A helical minibinder against a HypC-family chaperone

A histidine sits on a strand of the target site, a polar ring among largely hydrophobic neighbours. The target is a bacterial hydrogenase formation chaperone of the HypC/HybG/HupF family, and the binder is a helical protein of 88 residues.

Target sequence: MCLAVPAQLVEQDGSCGVVDLHGNRVPVNTLMTPEAVVGDWVLIHAGFTIERLDSRQATETWSLINDLRRAGAPATSKGDAAPDAAGGDYE

Starting binder: SREKLRILLELMDTLPGARVRRFRRRMQAIYENIEREGEMEAIEREIARYFAEAMASPGYSAEETEAFFLLKIMARAFRRILREVLNN

At the outset, binder helix 1 lies against target L31, M32, F48 and the histidine, H45. Helix 3 touches target L64, while helix 4 spans the target's N-terminal loop, strands and helix. All structures and outcomes here are computed, so binding is predicted from a modelled interface and never measured. Swaps are numbered on the binder, and each candidate is built on and compared with the reference, the best design so far.

(1) A29->V + T65->I. A29, in helix 2, has no lasting contact with the target, and T65, in helix 4, rests on target L68. The candidate scores about level with the reference, which stays. V29 remains off the interface and I65 meets the same leucine, so extra hydrophobic bulk here appears to add little.

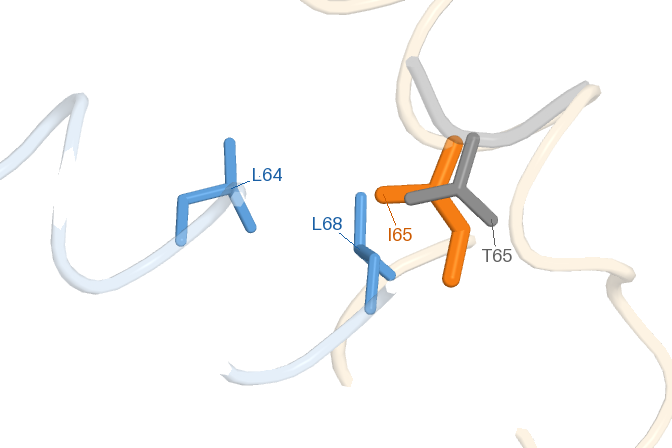
T65->I beside target L64 and L68, with the old side chain gray, the new one orange and target residues blue. Only one of the repeated predictions is pictured each time, with dashes for its possible hydrogen bonds; the text counts only contacts that most of the models share.

(2) L8->E + E66->S. L8, in helix 1, touches target M32. E66, in helix 4, lies against target C2, L3 and L68 and hydrogen-bonds to the L3 backbone. The pair is predicted to diminish binding sharply and is dropped. No reliable pose emerges. Serine may be too short to reach the backbone, and glutamate may be ill suited beside methionine, but the two effects cannot be separated.

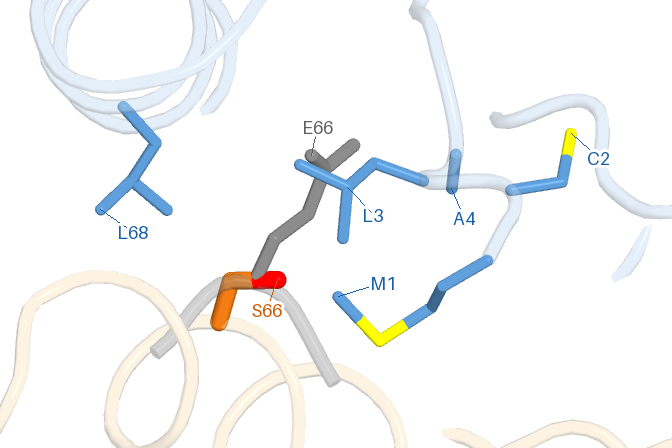
E66->S with target M1, C2, L3, A4 and L68.

(3) R19->A + A77->L. R19, in helix 2, is off the interface, while A77, in helix 4, only grazes target I50 and E51. The modelled interface improves, and this candidate becomes the reference. L77 settles against target M32 and I50, and binder I73 trades target L43 for I50. Leucine plausibly fills a hydrophobic space that alanine leaves open, although A19, still without contacts, may also contribute.

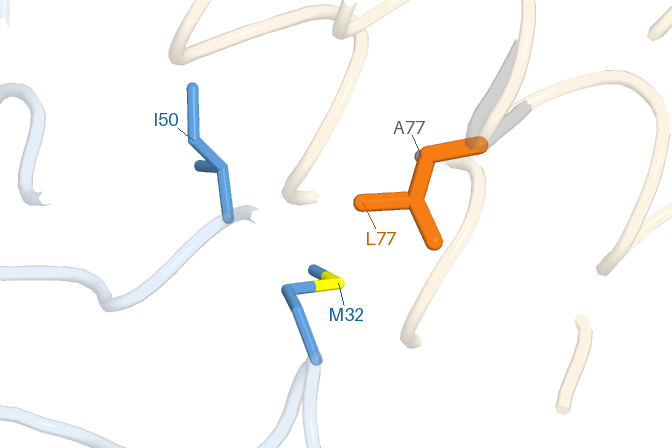
A77->L near target M32 and I50, with the old binder laid onto the new pose.

(4) I7->R + M55->L. I7, in helix 1, sits against target M32 and F48, and M55, in helix 3, against target L64. The candidate scores below the reference and is set aside. R7 touches target L31 instead, L55 has no stable partner, and binder K4 and L77 lose M32. Binder A62 and F69 gain contacts on the target helix, but these apparently fail to offset the lost hydrophobic packing.

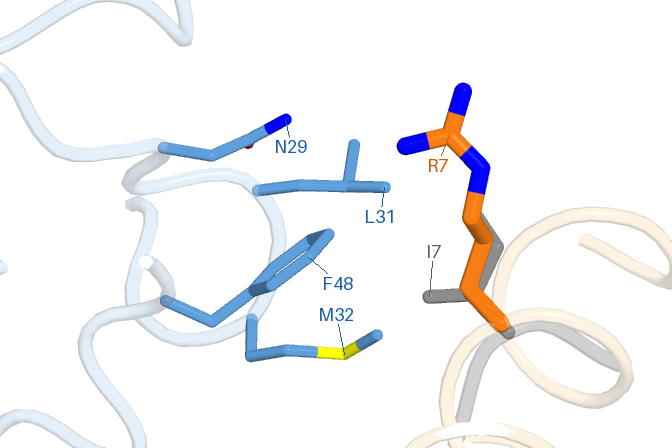
I7->R with target N29, L31, M32 and F48.

(5) L11->V + I81->Y. L11, in helix 1, leans on target F48, and I81, in helix 4, brushes target M32. By the score, the result is far inferior and is not kept. V11 retains F48, Y81 packs against M32 and hydrogen-bonds to its backbone, and binder P16 reaches target L3. However, binder K4 and L77 lose M32, and M55 loses target L64. The tyrosine may displace existing packing, or the shorter valine may fit less snugly.

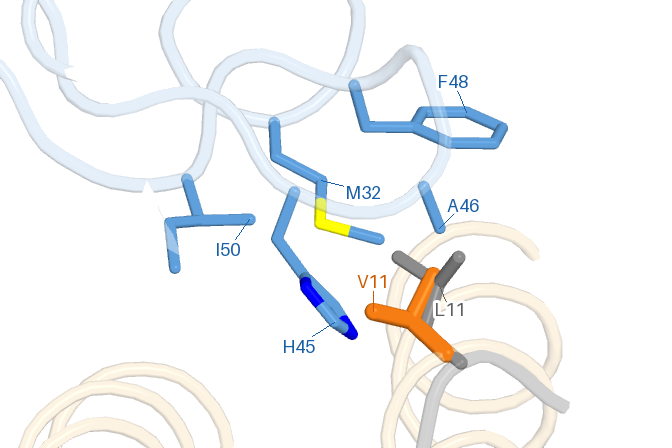
L11->V among target M32, H45, A46, F48 and I50.

(6) R45->H + L70->N. Binder R45, in helix 3, makes no regular target contact, whereas L70, in helix 4, nestles among target L3, A4 and H45. The modelled interface deteriorates severely, and the reference stands. The model finds no dependable placement for the binder. Asparagine is the likelier cause, since its amide would be costly to strip of water in a mostly nonpolar site.

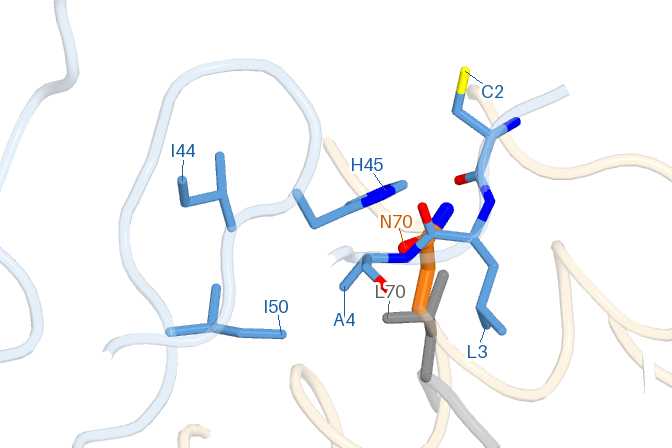
L70->N near target L3, A4, H45 and I50, with the variant laid onto the earlier pose.

(7) L8->A + E53->R. In the current reference, L8 only skims target M32, and E53, in helix 3, has no partner on the target. Predicted binding is essentially unchanged, so neither swap is adopted. A8 also skims M32, and R53 stays clear. Position 8 seems not to need a large side chain, though this leaves open whether it tolerates the charge tried in candidate 2.

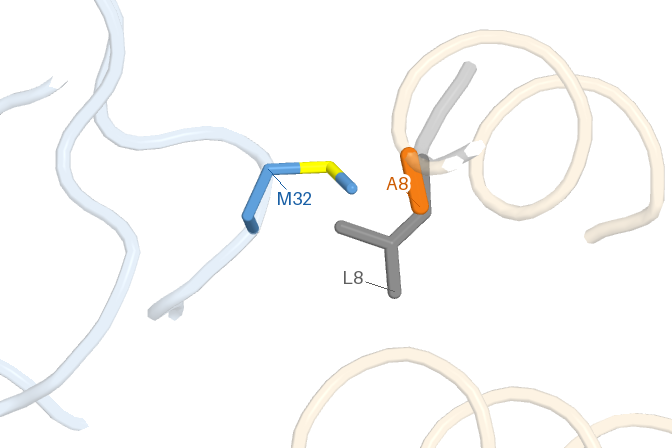
L8->A beside target M32.

(8) A56->P + E63->D. A56, in helix 3, is off the interface, and E63, in helix 4, lightly touches target M1. These swaps are predicted to diminish binding and are discarded. D63 now rests on M1, but the pose shifts, parting binder K4 from target M32 and binder M55 from target L64. Proline lacks a backbone NH and may distort helix 3 next to M55, although the aspartate could also move the binder.

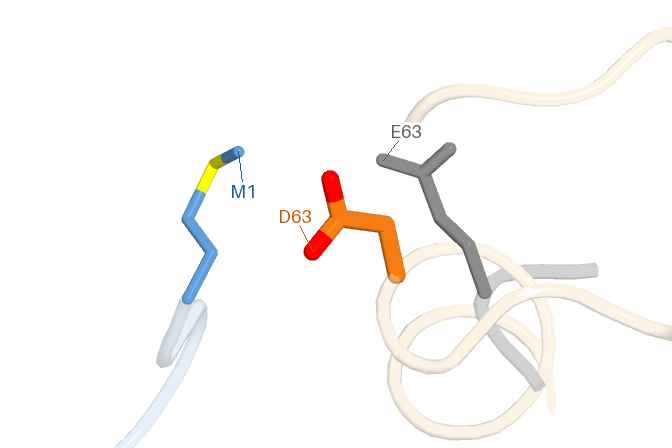
E63->D beside target M1, with the old binder laid onto the new pose.

(9) M55->V + L70->P. M55 lies on target L64, and L70 on target L3, A4 and H45. The reference scores above this candidate and is retained. V55 loses L64, and P70 makes only glancing contact with target C2, A4 and H45, though binder I73 regains target L43. Both new side chains are shorter and probably leave hydrophobic surface uncovered.

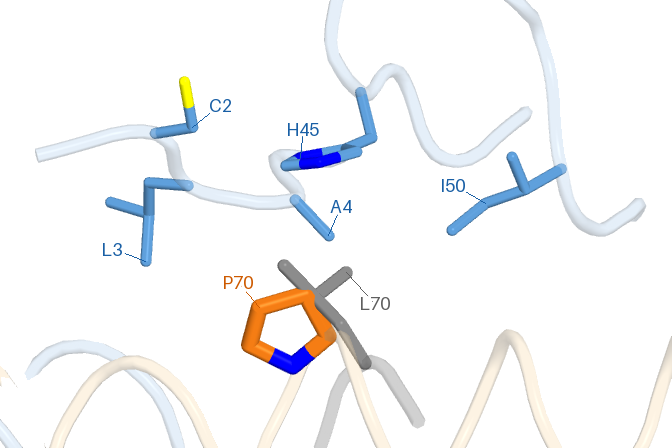
L70->P with target C2, L3, A4, H45 and I50.

(10) K4->L + M55->G. K4, in helix 1, lies along target L31 and M32, and M55 meets target L64. The modelled interface deteriorates, and the swaps go no further. L4 keeps both of the lysine's partners, while G55 has none. Leucine, valine and glycine at 55 all lose L64, which suggests that methionine's long, flexible reach matters, though none is tested alone.

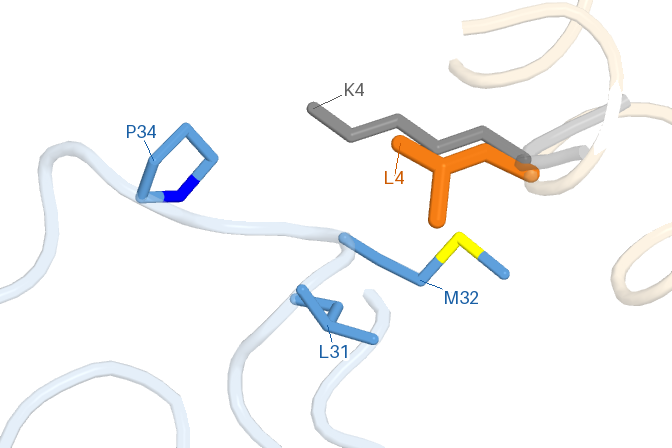
K4->L with target L31, M32 and P34.

(11) I7->M + A62->L. I7 contacts target M32 and F48, and A62, in helix 4, just reaches target L68. The candidate is inferior by the score, leaving the reference in place. M7 moves to target L31 and L62 meets target R69, while binder K4 and L77 lose M32 and M55 loses target L64. Uncharged methionine behaves much as arginine does at 7, hinting that isoleucine's compact, branched shape counts. The added bulk at 62 may share the blame.

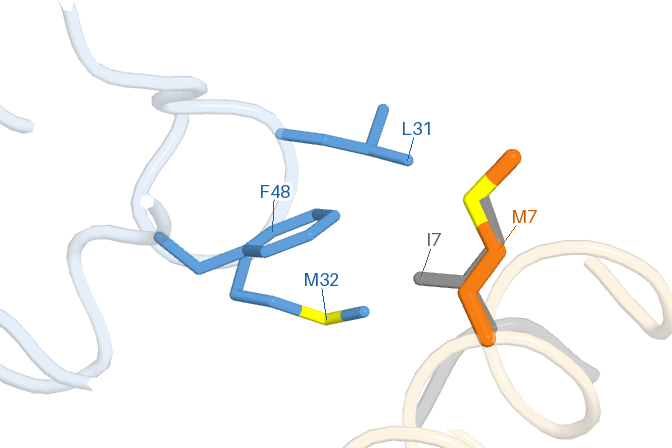
I7->M with target L31, M32 and F48.

(12) K4->L + L70->M. K4 touches target L31 and M32, and L70 touches target L3, A4 and H45. This combination scores far below the reference and is abandoned. M70 keeps the leucine's partners and adds target I50, but L4 holds only L31, and binder M55 leaves target L64. The contacts do not readily explain so large a fall, though methionine may fit this site less well despite being hydrophobic.

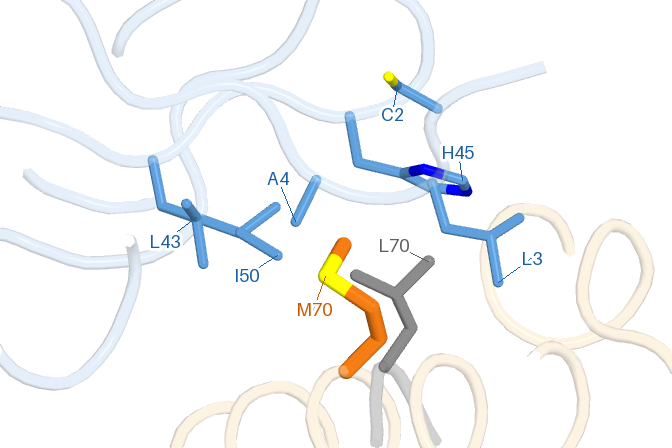
L70->M among target C2, L3, A4, L43, H45 and I50.

(13) L11->F + E66->H. L11 rests on target F48, and E66, in this reference, on target L3. A steep loss of binding is predicted, and the reference holds. F11 spreads over target H45, A46, F48 and I50, H66 turns to target M1 and L68, and binder P16 meets M1. Meanwhile binder L70 loses H45 and M55 loses target L64. The phenyl ring may crowd the site, or histidine may be a poor substitute for glutamate against the N-terminal loop.

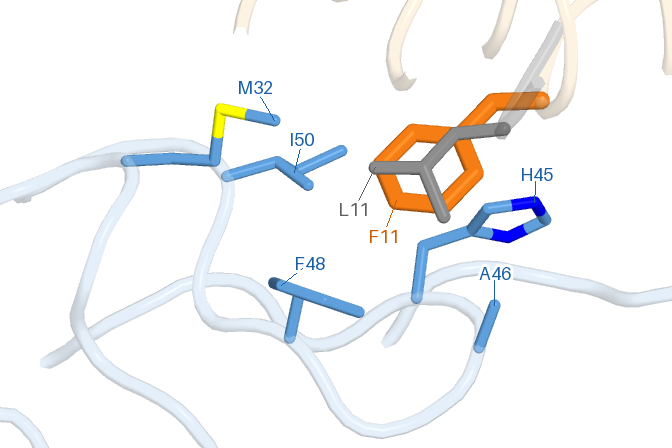
L11->F among target M32, H45, A46, F48 and I50.

(14) E53->A + A56->Y. Both residues lie in helix 3, and neither engages the target. The candidate is comparable by the score and is not taken up. The replacements form no lasting contacts either. Tolerance of a large tyrosine at 56 fits the idea that any harm from proline there arises in the backbone.

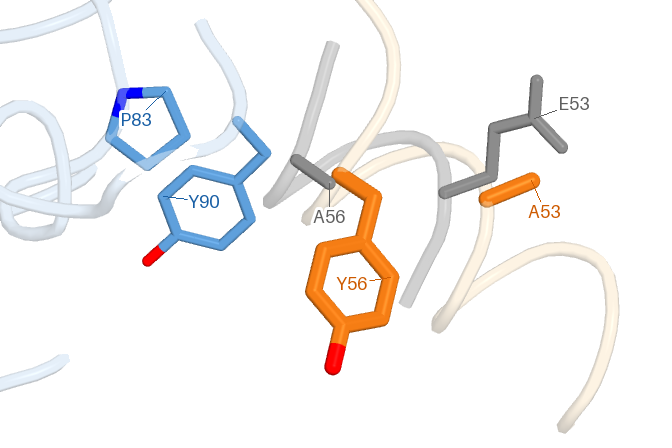
A56->Y and E53->A, shown with target P83 and Y90.

(15) F23->L + R76->K. F23, in helix 2, is away from the interface, while R76, in helix 4, forms a salt bridge with target E51. The modelled interface holds steady, and the reference is unchanged. L23 stays out of contact and K76 preserves the bridge, so either positive side chain appears to serve.

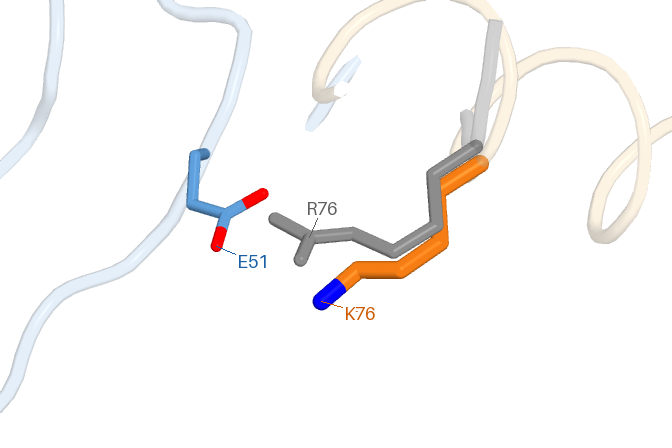
R76->K opposite target E51.

(16) A52->V + L77->W. A52, in helix 3, has no consistent target contact, and L77 sits against target M32 and I50. The candidate falls far below the reference in score and is rejected. Its pose is too uncertain to read. A space that accommodates leucine may be too tight for tryptophan's rigid double ring, though valine could also disturb the binder's own helices.

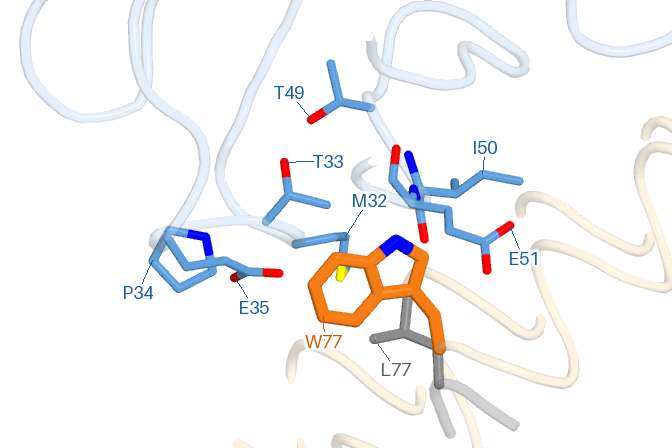
L77->W near target M32, I50 and E51, with the variant laid onto the earlier pose.

(17) L11->F + R76->E. L11 meets target F48, and R76 pairs with target E51. Together the swaps are predicted to diminish binding greatly, and neither is kept. No trustworthy pose results. Glutamate at 76 would be expected to repel E51, but F11 also appears in the much poorer candidate 13, so charge reversal may not be the whole cause.

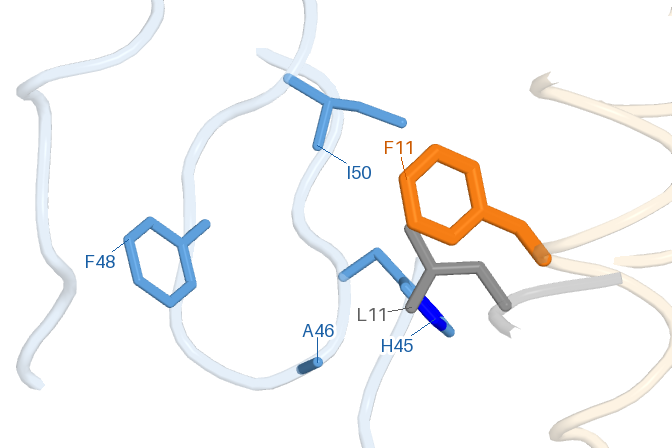
L11->F with target H45, A46, F48 and I50.

(18) P58->G + I73->P. P58 lies in a binder loop without target contact, and I73, in helix 4, rests on target I50 and E51. The pair is predicted to boost binding, and the candidate becomes the reference. G58 stays off the interface and P73 keeps the isoleucine's partners, while binder L15 gains target H45 and L70 gains target L43. Proline usually strains a helix, but here a slight bend or smaller side chain may let its neighbours sit closer. A looser loop at 58 could also help.

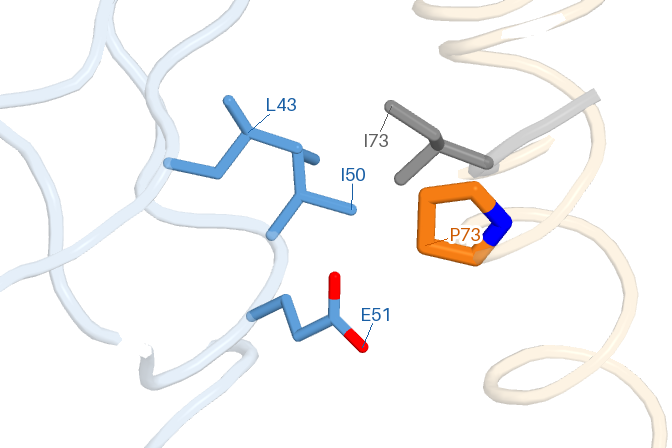
I73->P with target L43, I50 and E51.

The best design is candidate 18, which carries R19->A + A77->L + P58->G + I73->P and scores far above the start.

Final binder: SREKLRILLELMDTLPGAAVRRFRRRMQAIYENIEREGEMEAIEREIARYFAEAMASGGYSAEETEAFFLLKPMARLFRRILREVLNN

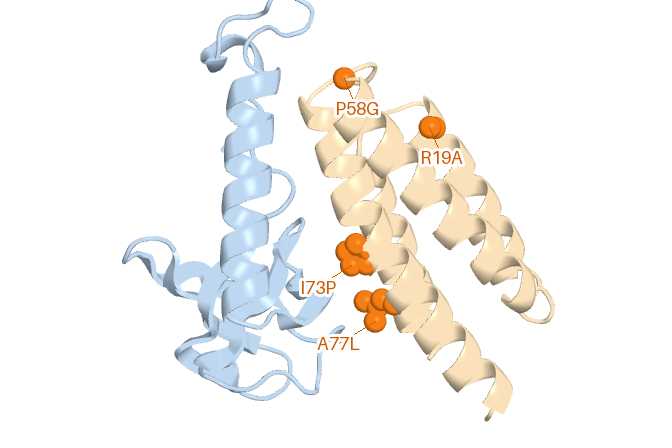
The final complex, with the target pale blue, the binder pale orange and side chains that differ from the start as orange spheres.

Against this target, the predictions favor hydrophobic side chains of well-matched size, although paired swaps make each single preference an inference. On the binder, these are isoleucine at 7 against target M32 and F48, leucine at 11 against F48, methionine at 55 reaching L64, leucine at 70 among L3, A4, L43 and H45, and leucine at 77 against M32. Proline at 73, over target I50 and E51, is favored in company with glycine at 58. Binder F69 and M74 add further packing but are never varied.

Among polar contacts, the predictions favor glutamate at 66, which hydrogen-bonds to the backbone of target L3 and A4 in the final model, and arginine or lysine at 76 facing target E51. Target H45 also makes hydrogen bonds with binder T14 and the L11 backbone. Positions 23, 29, 53 and 65 accept the swaps tried, and 8 accepts alanine.

The predictions disfavor large aromatics at 11, 77 and 81, a negative charge at 76, proline at 56, and the replacements tried at 7, 55, 66 and 70. New contacts that come at the expense of packing on target M32 or L64 consistently accompany poorer predicted binding.